Scientist: A methionine sits in a loop at the heart of this site, with a binder tryptophan lying against it. The target is the toxin CcdB from Rhodobacterales, and the design is a 94-residue minibinder.

The target sequence is: MQKFDVFKIGADLYLVVQAQHLLDLNTVVLVPILPSDALPPLRPLTIDIQIEGDPYRIRAHMPLTVDAQLLRHLKPVHQLSPEEGQNVMDGLNTILWGL

The starting binder is: MSRKERIRAKLAFNLRLVEEWRQQAIKFFDDLKAEVKEEEGDGEEGLRNRAEVDALKAAQLRAVEAMRQYLLREAERLLAEAEEEERRGGGHHH

Predicted complex (target, then binder):
Amino acid sequence: MQKFDVFKIGADLYLVVQAQHLLDLNTVVLVPILPSDALPPLRPLTIDIQIEGDPYRIRAHMPLTVDAQLLRHLKPVHQLSPEEGQNVMDGLNTILWGL
Amino acid sequence: MSRKERIRAKLAFNLRLVEEWRQQAIKFFDDLKAEVKEEEGDGEEGLRNRAEVDALKAAQLRAVEAMRQYLLREAERLLAEAEEEERRGGGHHH
């Protein structure tokens, strides 16, 4: 499991924005990714990305923390490029300061 | 729009964000629990891992509730501050 991996869990996509390796546990922080047309444009803080040419929006205000071992049976369906990952991190920093 | 109206509008917006977060967290952990059941079955490890999913869900929902309470407290503080400023500004009646 690597930073900026995308997993499908149920019908939804989730982006790994942090993977932390501690002495006892490996934890990950995920944020949901929804299709761009799934949300009203009421939110100035969504981060737009494309996955295989399809547009998506990252829901950075919805972080989810999970033990990485609970995801061990899953393979990522995508991984962001370094440039895409940096754009996500810049957007997350903007949103976190706005909360 | 007045300062108090802006504070209330921002609170309403942020509470909507928190509720969306709550609902997505519930869905995520319920979906994950179902996938663990499908992959690992009802053996000792599968039951233990699903219990861990439930524990993580509870911890996540406590964090969501803590954020909701923080937002309410901050809005109350800002509204009280705005009310005091409005009274000081309105205290010059002649």

Colleague: That is target Met62, under binder Trp21, one of many contacts from two binder helices. Every structure and effect here is computed by a predictive model, and none is measured.

Scientist: What happens with Asn14 to Gln and Trp21 to Ile, both in the binder's first helix?

Colleague: Asn14 has no steady contact, while Trp21 rests on target Met62 and Pro63 and hydrogen-bonds to the Pro63 backbone. Predicted affinity decreases sharply. No reliable binding arrangement emerges. Isoleucine lacks both the broad ring and its hydrogen-bond donor, a plausible cause, though the two replacements are not separated.

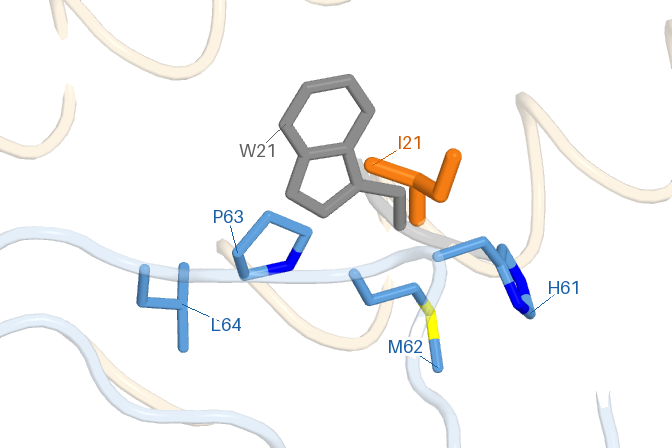
Trp21 to Ile, with the old side chain gray, the new one orange, and target His61, Met62, Pro63 and Leu64 blue. The close-ups each come from a single predicted structure, whose polar contacts are dashed; some don't hold up in repeat predictions, and the text doesn't count them.

Scientist: And Leu17 to Gln, in the same helix?

Colleague: Leu17 lies against target Arg43 and His61. This variant greatly underperforms the starting design in silico. The binder sits differently, with Gln17 against target Thr65, suggesting that a nonpolar side chain here helps hold the helix in place.

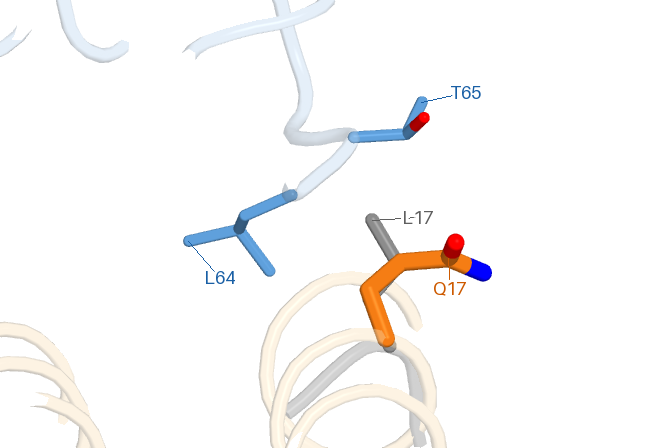
Leu17 to Gln near target Leu64 and Thr65, with the old binder laid onto the new pose.

Scientist: What about Glu35 to Leu in the first helix, with Asn49 to Ile in the second?

Colleague: Glu35 touches target Ile9 and hydrogen-bonds to the Gly10 backbone; Asn49 hydrogen-bonds to target Gln69 and touches Leu70. Predicted affinity is much lower. Leu35 reaches target Leu74, but Ile49 only grazes Leu70. Binder Glu40 and Glu45 lose their salt bridges to target Arg72, and binder Glu52 its bond to Gln69. One new hydrophobic contact probably cannot repay that polar network.

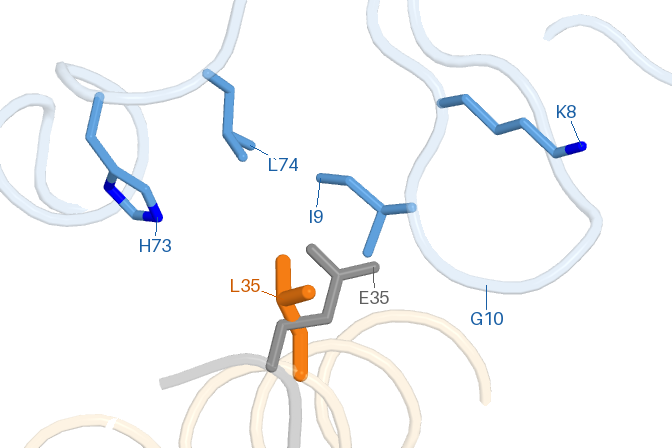
Glu35 to Leu beside target Ile9, Gly10, His73 and Leu74.

Scientist: How does Lys27 to Ser fare?

Colleague: Lys27, in the first helix, forms a salt bridge with target Asp12. The replacement is expected to reduce affinity greatly. The binder cannot be placed with confidence. Serine is short and uncharged, so the missing charge pair is the likely reason.

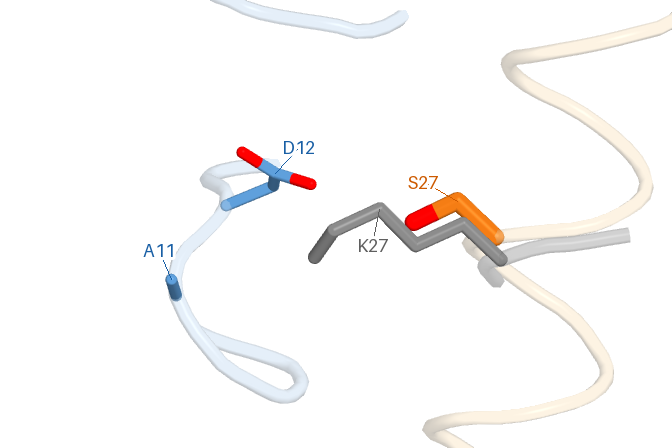
Lys27 to Ser beside target Ala11 and Asp12.

Scientist: What does Leu32 to Ile do?

Colleague: Leu32 reaches from the first helix to target Leu71. Predicted affinity decreases. Ile32 keeps that contact and adds target Ile9, but binder Glu35 loses its hold on Ile9 and Gly10. Branching near the backbone may disturb the local fit, and it generally suits a helix less well.

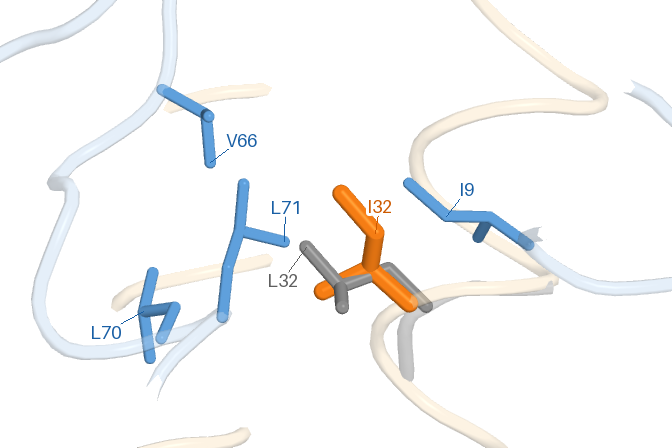
Leu32 to Ile among target Ile9, Val66, Leu70 and Leu71.

Scientist: And Val53 to Phe, in the second helix?

Colleague: Val53 sits against target Leu70. The variant underperforms by a wide margin in silico. There is no dependable complex to inspect, but the ring may be too large for the space valine fills.

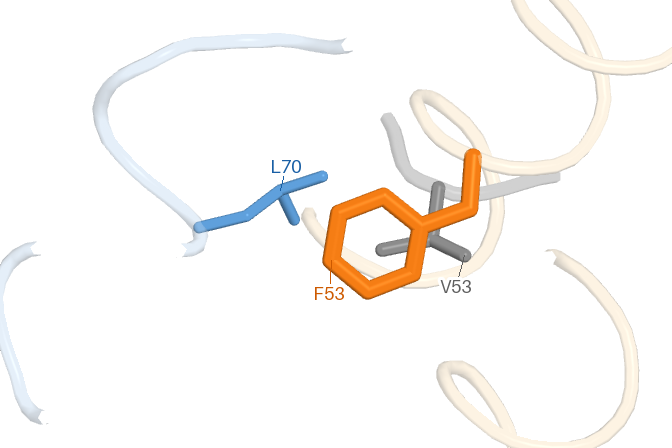
Val53 to Phe beside target Leu70.

Scientist: What comes of Asn14 to Tyr together with Glu39 to Leu?

Colleague: Asn14 has no lasting partner, and Glu39, late in the first helix, touches target His73. Predicted affinity increases, and this variant becomes the incumbent, the design that further replacements build on. Leu39 contacts target His73 and Leu74, and binder Glu40 also meets His73, although Glu35 loses its Ile9 and Gly10 contacts. Binder Tyr14 makes no steady contact. Leucine may suit that partly nonpolar patch, but neither replacement can take the credit alone.

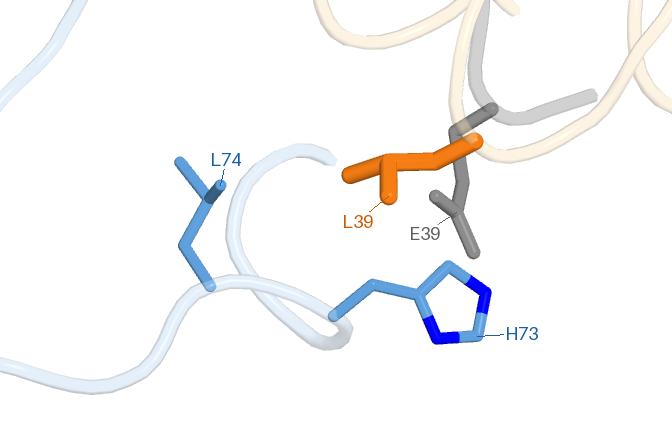
Glu39 to Leu beside target His73 and Leu74.

Scientist: On that incumbent, what about Gln24 to His?

Colleague: Gln24, midway along the first helix, hydrogen-bonds to the target's Asp12 and Tyr14 and touches its Pro32 and Met62. Predicted affinity is lower. His24 keeps all of these except the bond to Asp12. The flexible amide probably serves two polar partners more easily than a rigid ring does.

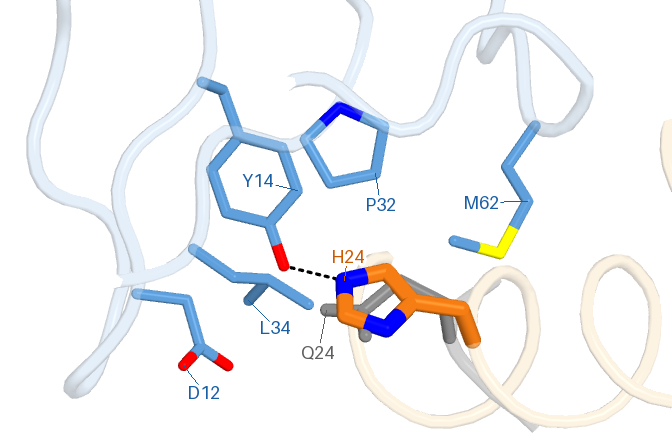
Gln24 to His among target Asp12, Tyr14, Pro32 and Met62.

Scientist: And Glu52 to Asp, in the second helix?

Colleague: Glu52 hydrogen-bonds to target Gln69 and touches Leu70, close to the like charge of Asp67. This replacement is expected to reduce affinity. Asp52 has no consistent contact with the target. Since the charge is the same, shorter reach is the likely cost.

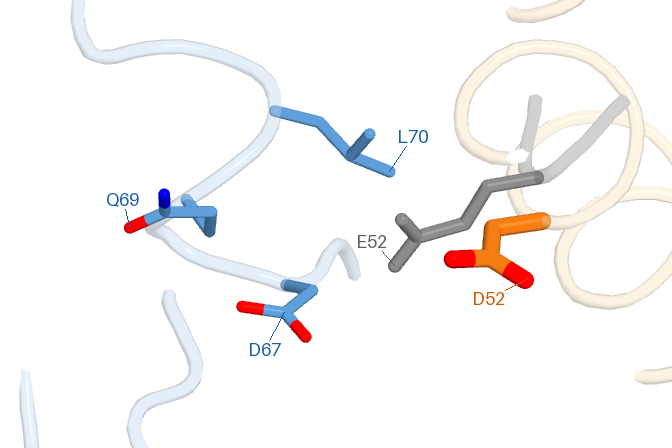
Glu52 to Asp near target Asp67, Gln69 and Leu70.

Scientist: What happens with Phe13 to Asp?

Colleague: Phe13, early in the first helix, leans on target Leu42. Predicted affinity is essentially unchanged, and the incumbent stays. Asp13 gives up that contact, which therefore seems to contribute little.

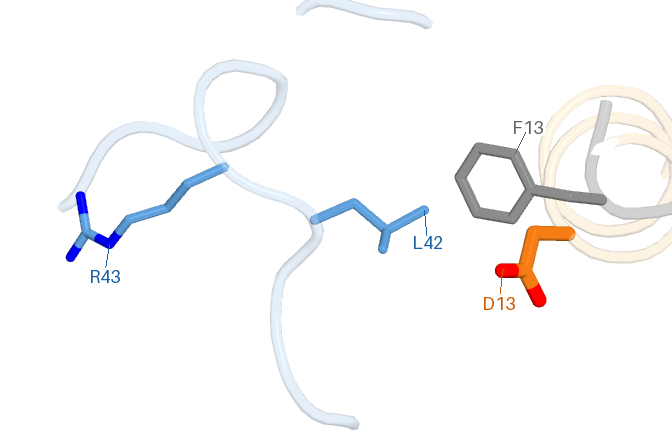
Phe13 to Asp near target Leu42 and Arg43.

Scientist: How about Glu40 to Asp?

Colleague: Glu40, at the end of the first helix, pairs with target Arg72 and touches His73. The variant performs about level with the incumbent in silico and is not kept. Asp40 loses His73 but retains the salt bridge, so charge may matter more than length here.

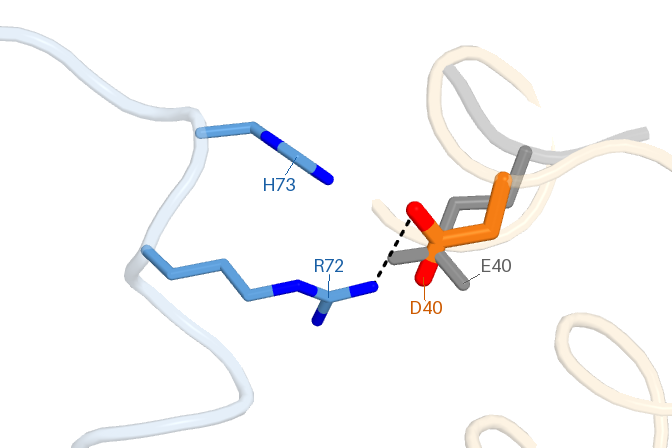
Glu40 to Asp beside target Arg72 and His73.

Scientist: And Gln60 to Ala?

Colleague: From the second helix, Gln60 hydrogen-bonds to the backbone of target Pro63 and Thr65 and touches Leu64. Predicted affinity decreases steeply. Ala60 holds none of these contacts, and a new bond from binder Glu40 to target His73 does not compensate. The amide probably anchors the helix by satisfying exposed backbone groups, which a methyl cannot do.

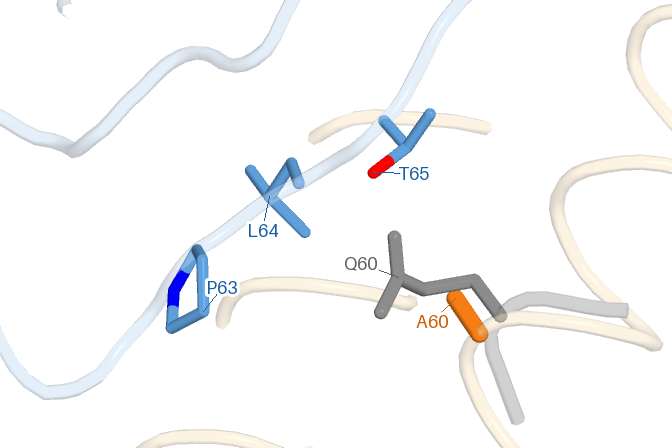
Gln60 to Ala beside target Pro63, Leu64 and Thr65.

Scientist: What about binder Tyr14 to Phe, with Glu35 to Ala?

Colleague: Tyr14 still lacks a steady partner, and Glu35 now only brushes target Gly10 and Leu74. Predicted affinity is about the same, so neither is carried forward. Phe14 touches target Leu99, while Ala35 makes no lasting contact. Unless their effects cancel, neither the hydroxyl nor the acid seems important in this design.

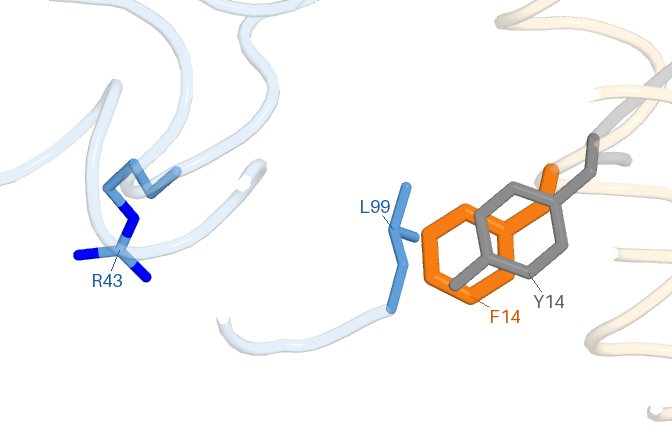
Binder Tyr14 to Phe near target Arg43 and Leu99.

Scientist: How does Asn49 to Tyr turn out?

Colleague: Asn49 has its hydrogen bond to target Gln69 and its contact with Leu70. The variant underperforms the incumbent in silico. Tyr49 lies against target Leu70 and Arg72 without that bond. Binder Glu40 leaves His73, while Glu35 regains Ile9 and Gly10. A small polar side chain may fit here better than a bulky one, which also agrees with the earlier isoleucine variant.

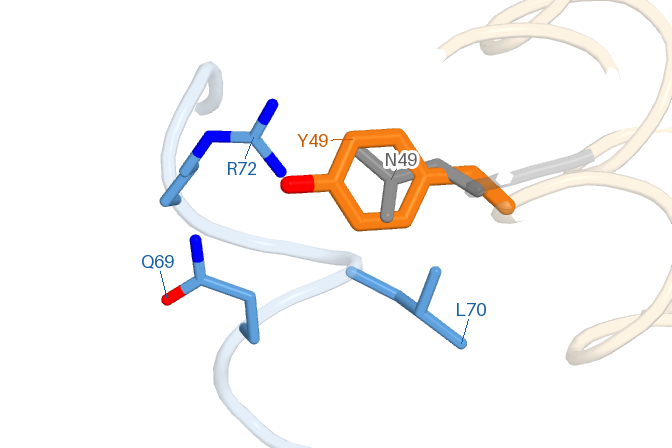
Asn49 to Tyr beside target Gln69, Leu70 and Arg72.

Scientist: And Met67 to Lys, further along the second helix?

Colleague: Met67 has no regular contact with the target. The replacement is expected to enhance affinity, and it joins the incumbent. Lys67 lies against target Trp97. Binder Lys10 now hydrogen-bonds to the target's Gly98 backbone, and both it and binder Leu78 touch target Leu99. Lysine's long chain and positive charge suit an aromatic ring, so it may help settle the target's C-terminal tail against both helices.

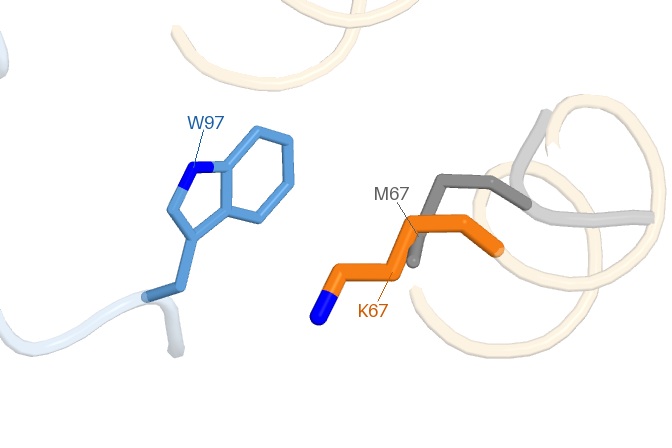
Met67 to Lys beside target Trp97.

Scientist: What follows from Trp21 to Val with Glu35 to Leu?

Colleague: Trp21 still covers target Met62 and Pro63 with its backbone hydrogen bond, and Glu35 skims target Gly10 and Leu74. Predicted affinity is far lower. Val21 touches target His61 and Met62 but loses Pro63, and Leu35 meets Leu74. Binder Lys10 lets go of the tail, and Gln60 loses its bond to target Thr65. Removing the tryptophan is the likelier cause, although Leu35 also appears in an earlier variant with a large predicted loss, and neither replacement is tried alone.

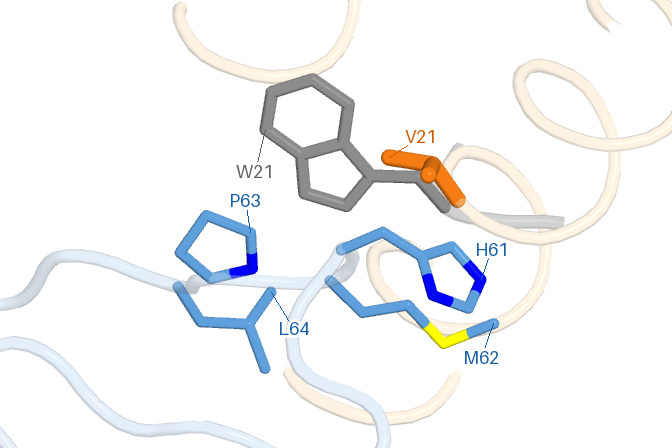
Trp21 to Val beside target His61, Met62, Pro63 and Leu64.

Scientist: What about Lys10 to Arg and Tyr14 to Leu, in the binder's first helix?

Colleague: Lys10 holds target Gly98 and Leu99. In this incumbent Tyr14 also lies along target Trp97, Gly98 and Leu99, hydrogen-bonding to the Gly98 backbone. Predicted affinity hardly moves, and the incumbent stands. Arg10 reproduces the lysine's contacts, and Leu14 keeps the packing without the hydrogen bond. The tail seems to accept different side chains that cover it similarly.

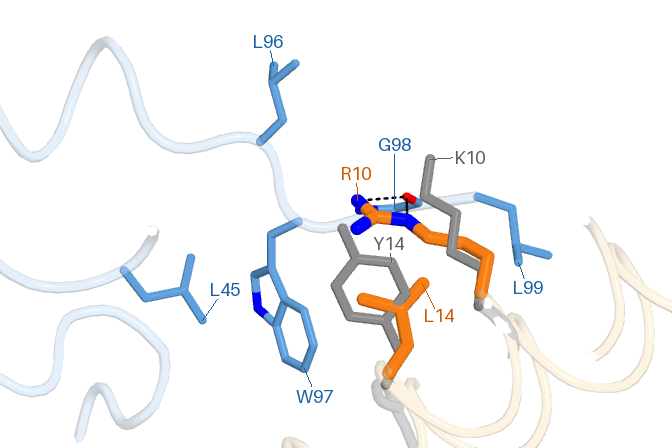
Binder Tyr14 to Leu and Lys10 to Arg near target Trp97, Gly98 and Leu99.

Scientist: And Glu52 to Lys with Leu56 to Gln, in the second helix?

Colleague: Glu52 now touches target Leu70 and the like-charged Asp67, and Leu56 rests on target Val66. The variant roughly matches the incumbent in silico and is not adopted. Lys52 keeps both contacts and forms a salt bridge with Asp67; Gln56 keeps Val66 and hydrogen-bonds to the Asp67 backbone. However, binder Phe28 loses target Leu30, and Asn49 loses its bond to target Gln69, so gains and losses may offset each other.

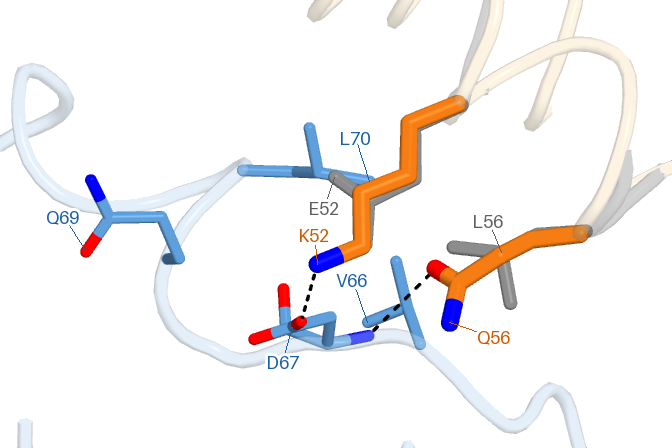
Leu56 to Gln and Glu52 to Lys beside target Val66, Asp67, Gln69 and Leu70.

Scientist: Which design comes out best overall?

Colleague: The one carrying Asn14 to Tyr, Glu39 to Leu and Met67 to Lys. Its predicted affinity is higher than the starting design's, and its interface is modelled with confidence.

Its sequence is: MSRKERIRAKLAFYLRLVEEWRQQAIKFFDDLKAEVKELEGDGEEGLRNRAEVDALKAAQLRAVEAKRQYLLREAERLLAEAEEEERRGGGHHH

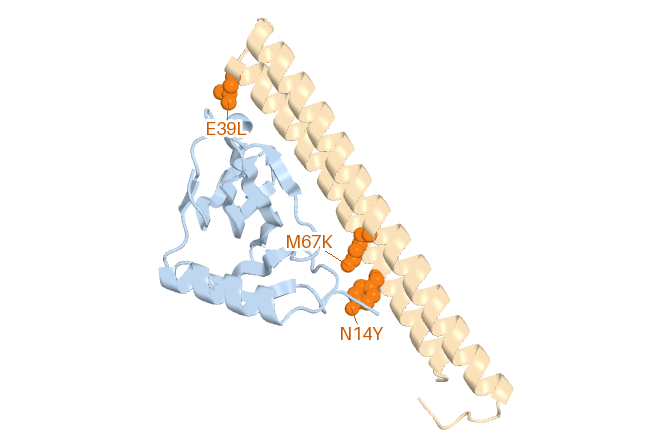
The whole final complex, with the target pale blue, the binder pale orange, and side chains that differ from the start as orange spheres.

Scientist: So what does this target want from a binder?

Colleague: At the centre, the predictions favor side chains that both pack and hydrogen-bond: Trp21 on target Met62 and Pro63, Gln60 along the neighbouring backbone, and Gln24 between target Asp12 and Tyr14, with Lys27 supplying a positive charge for Asp12. Around the target's Gln69 to Arg72 helix, they favor binder Leu32, a compact Val53, a small polar Asn49, a long side chain at 52, and acids facing Arg72. At the edges they favor Tyr14 and Leu39 as a pair, and Lys67 against target Trp97, with some freedom at binder positions 10, 13 and 14.

They argue against shortening binder residues 27, 52 or 60, adding bulk at 49 or 53, making Leu17 polar and, on the evidence of paired replacements, trading Trp21 for a small branched side chain.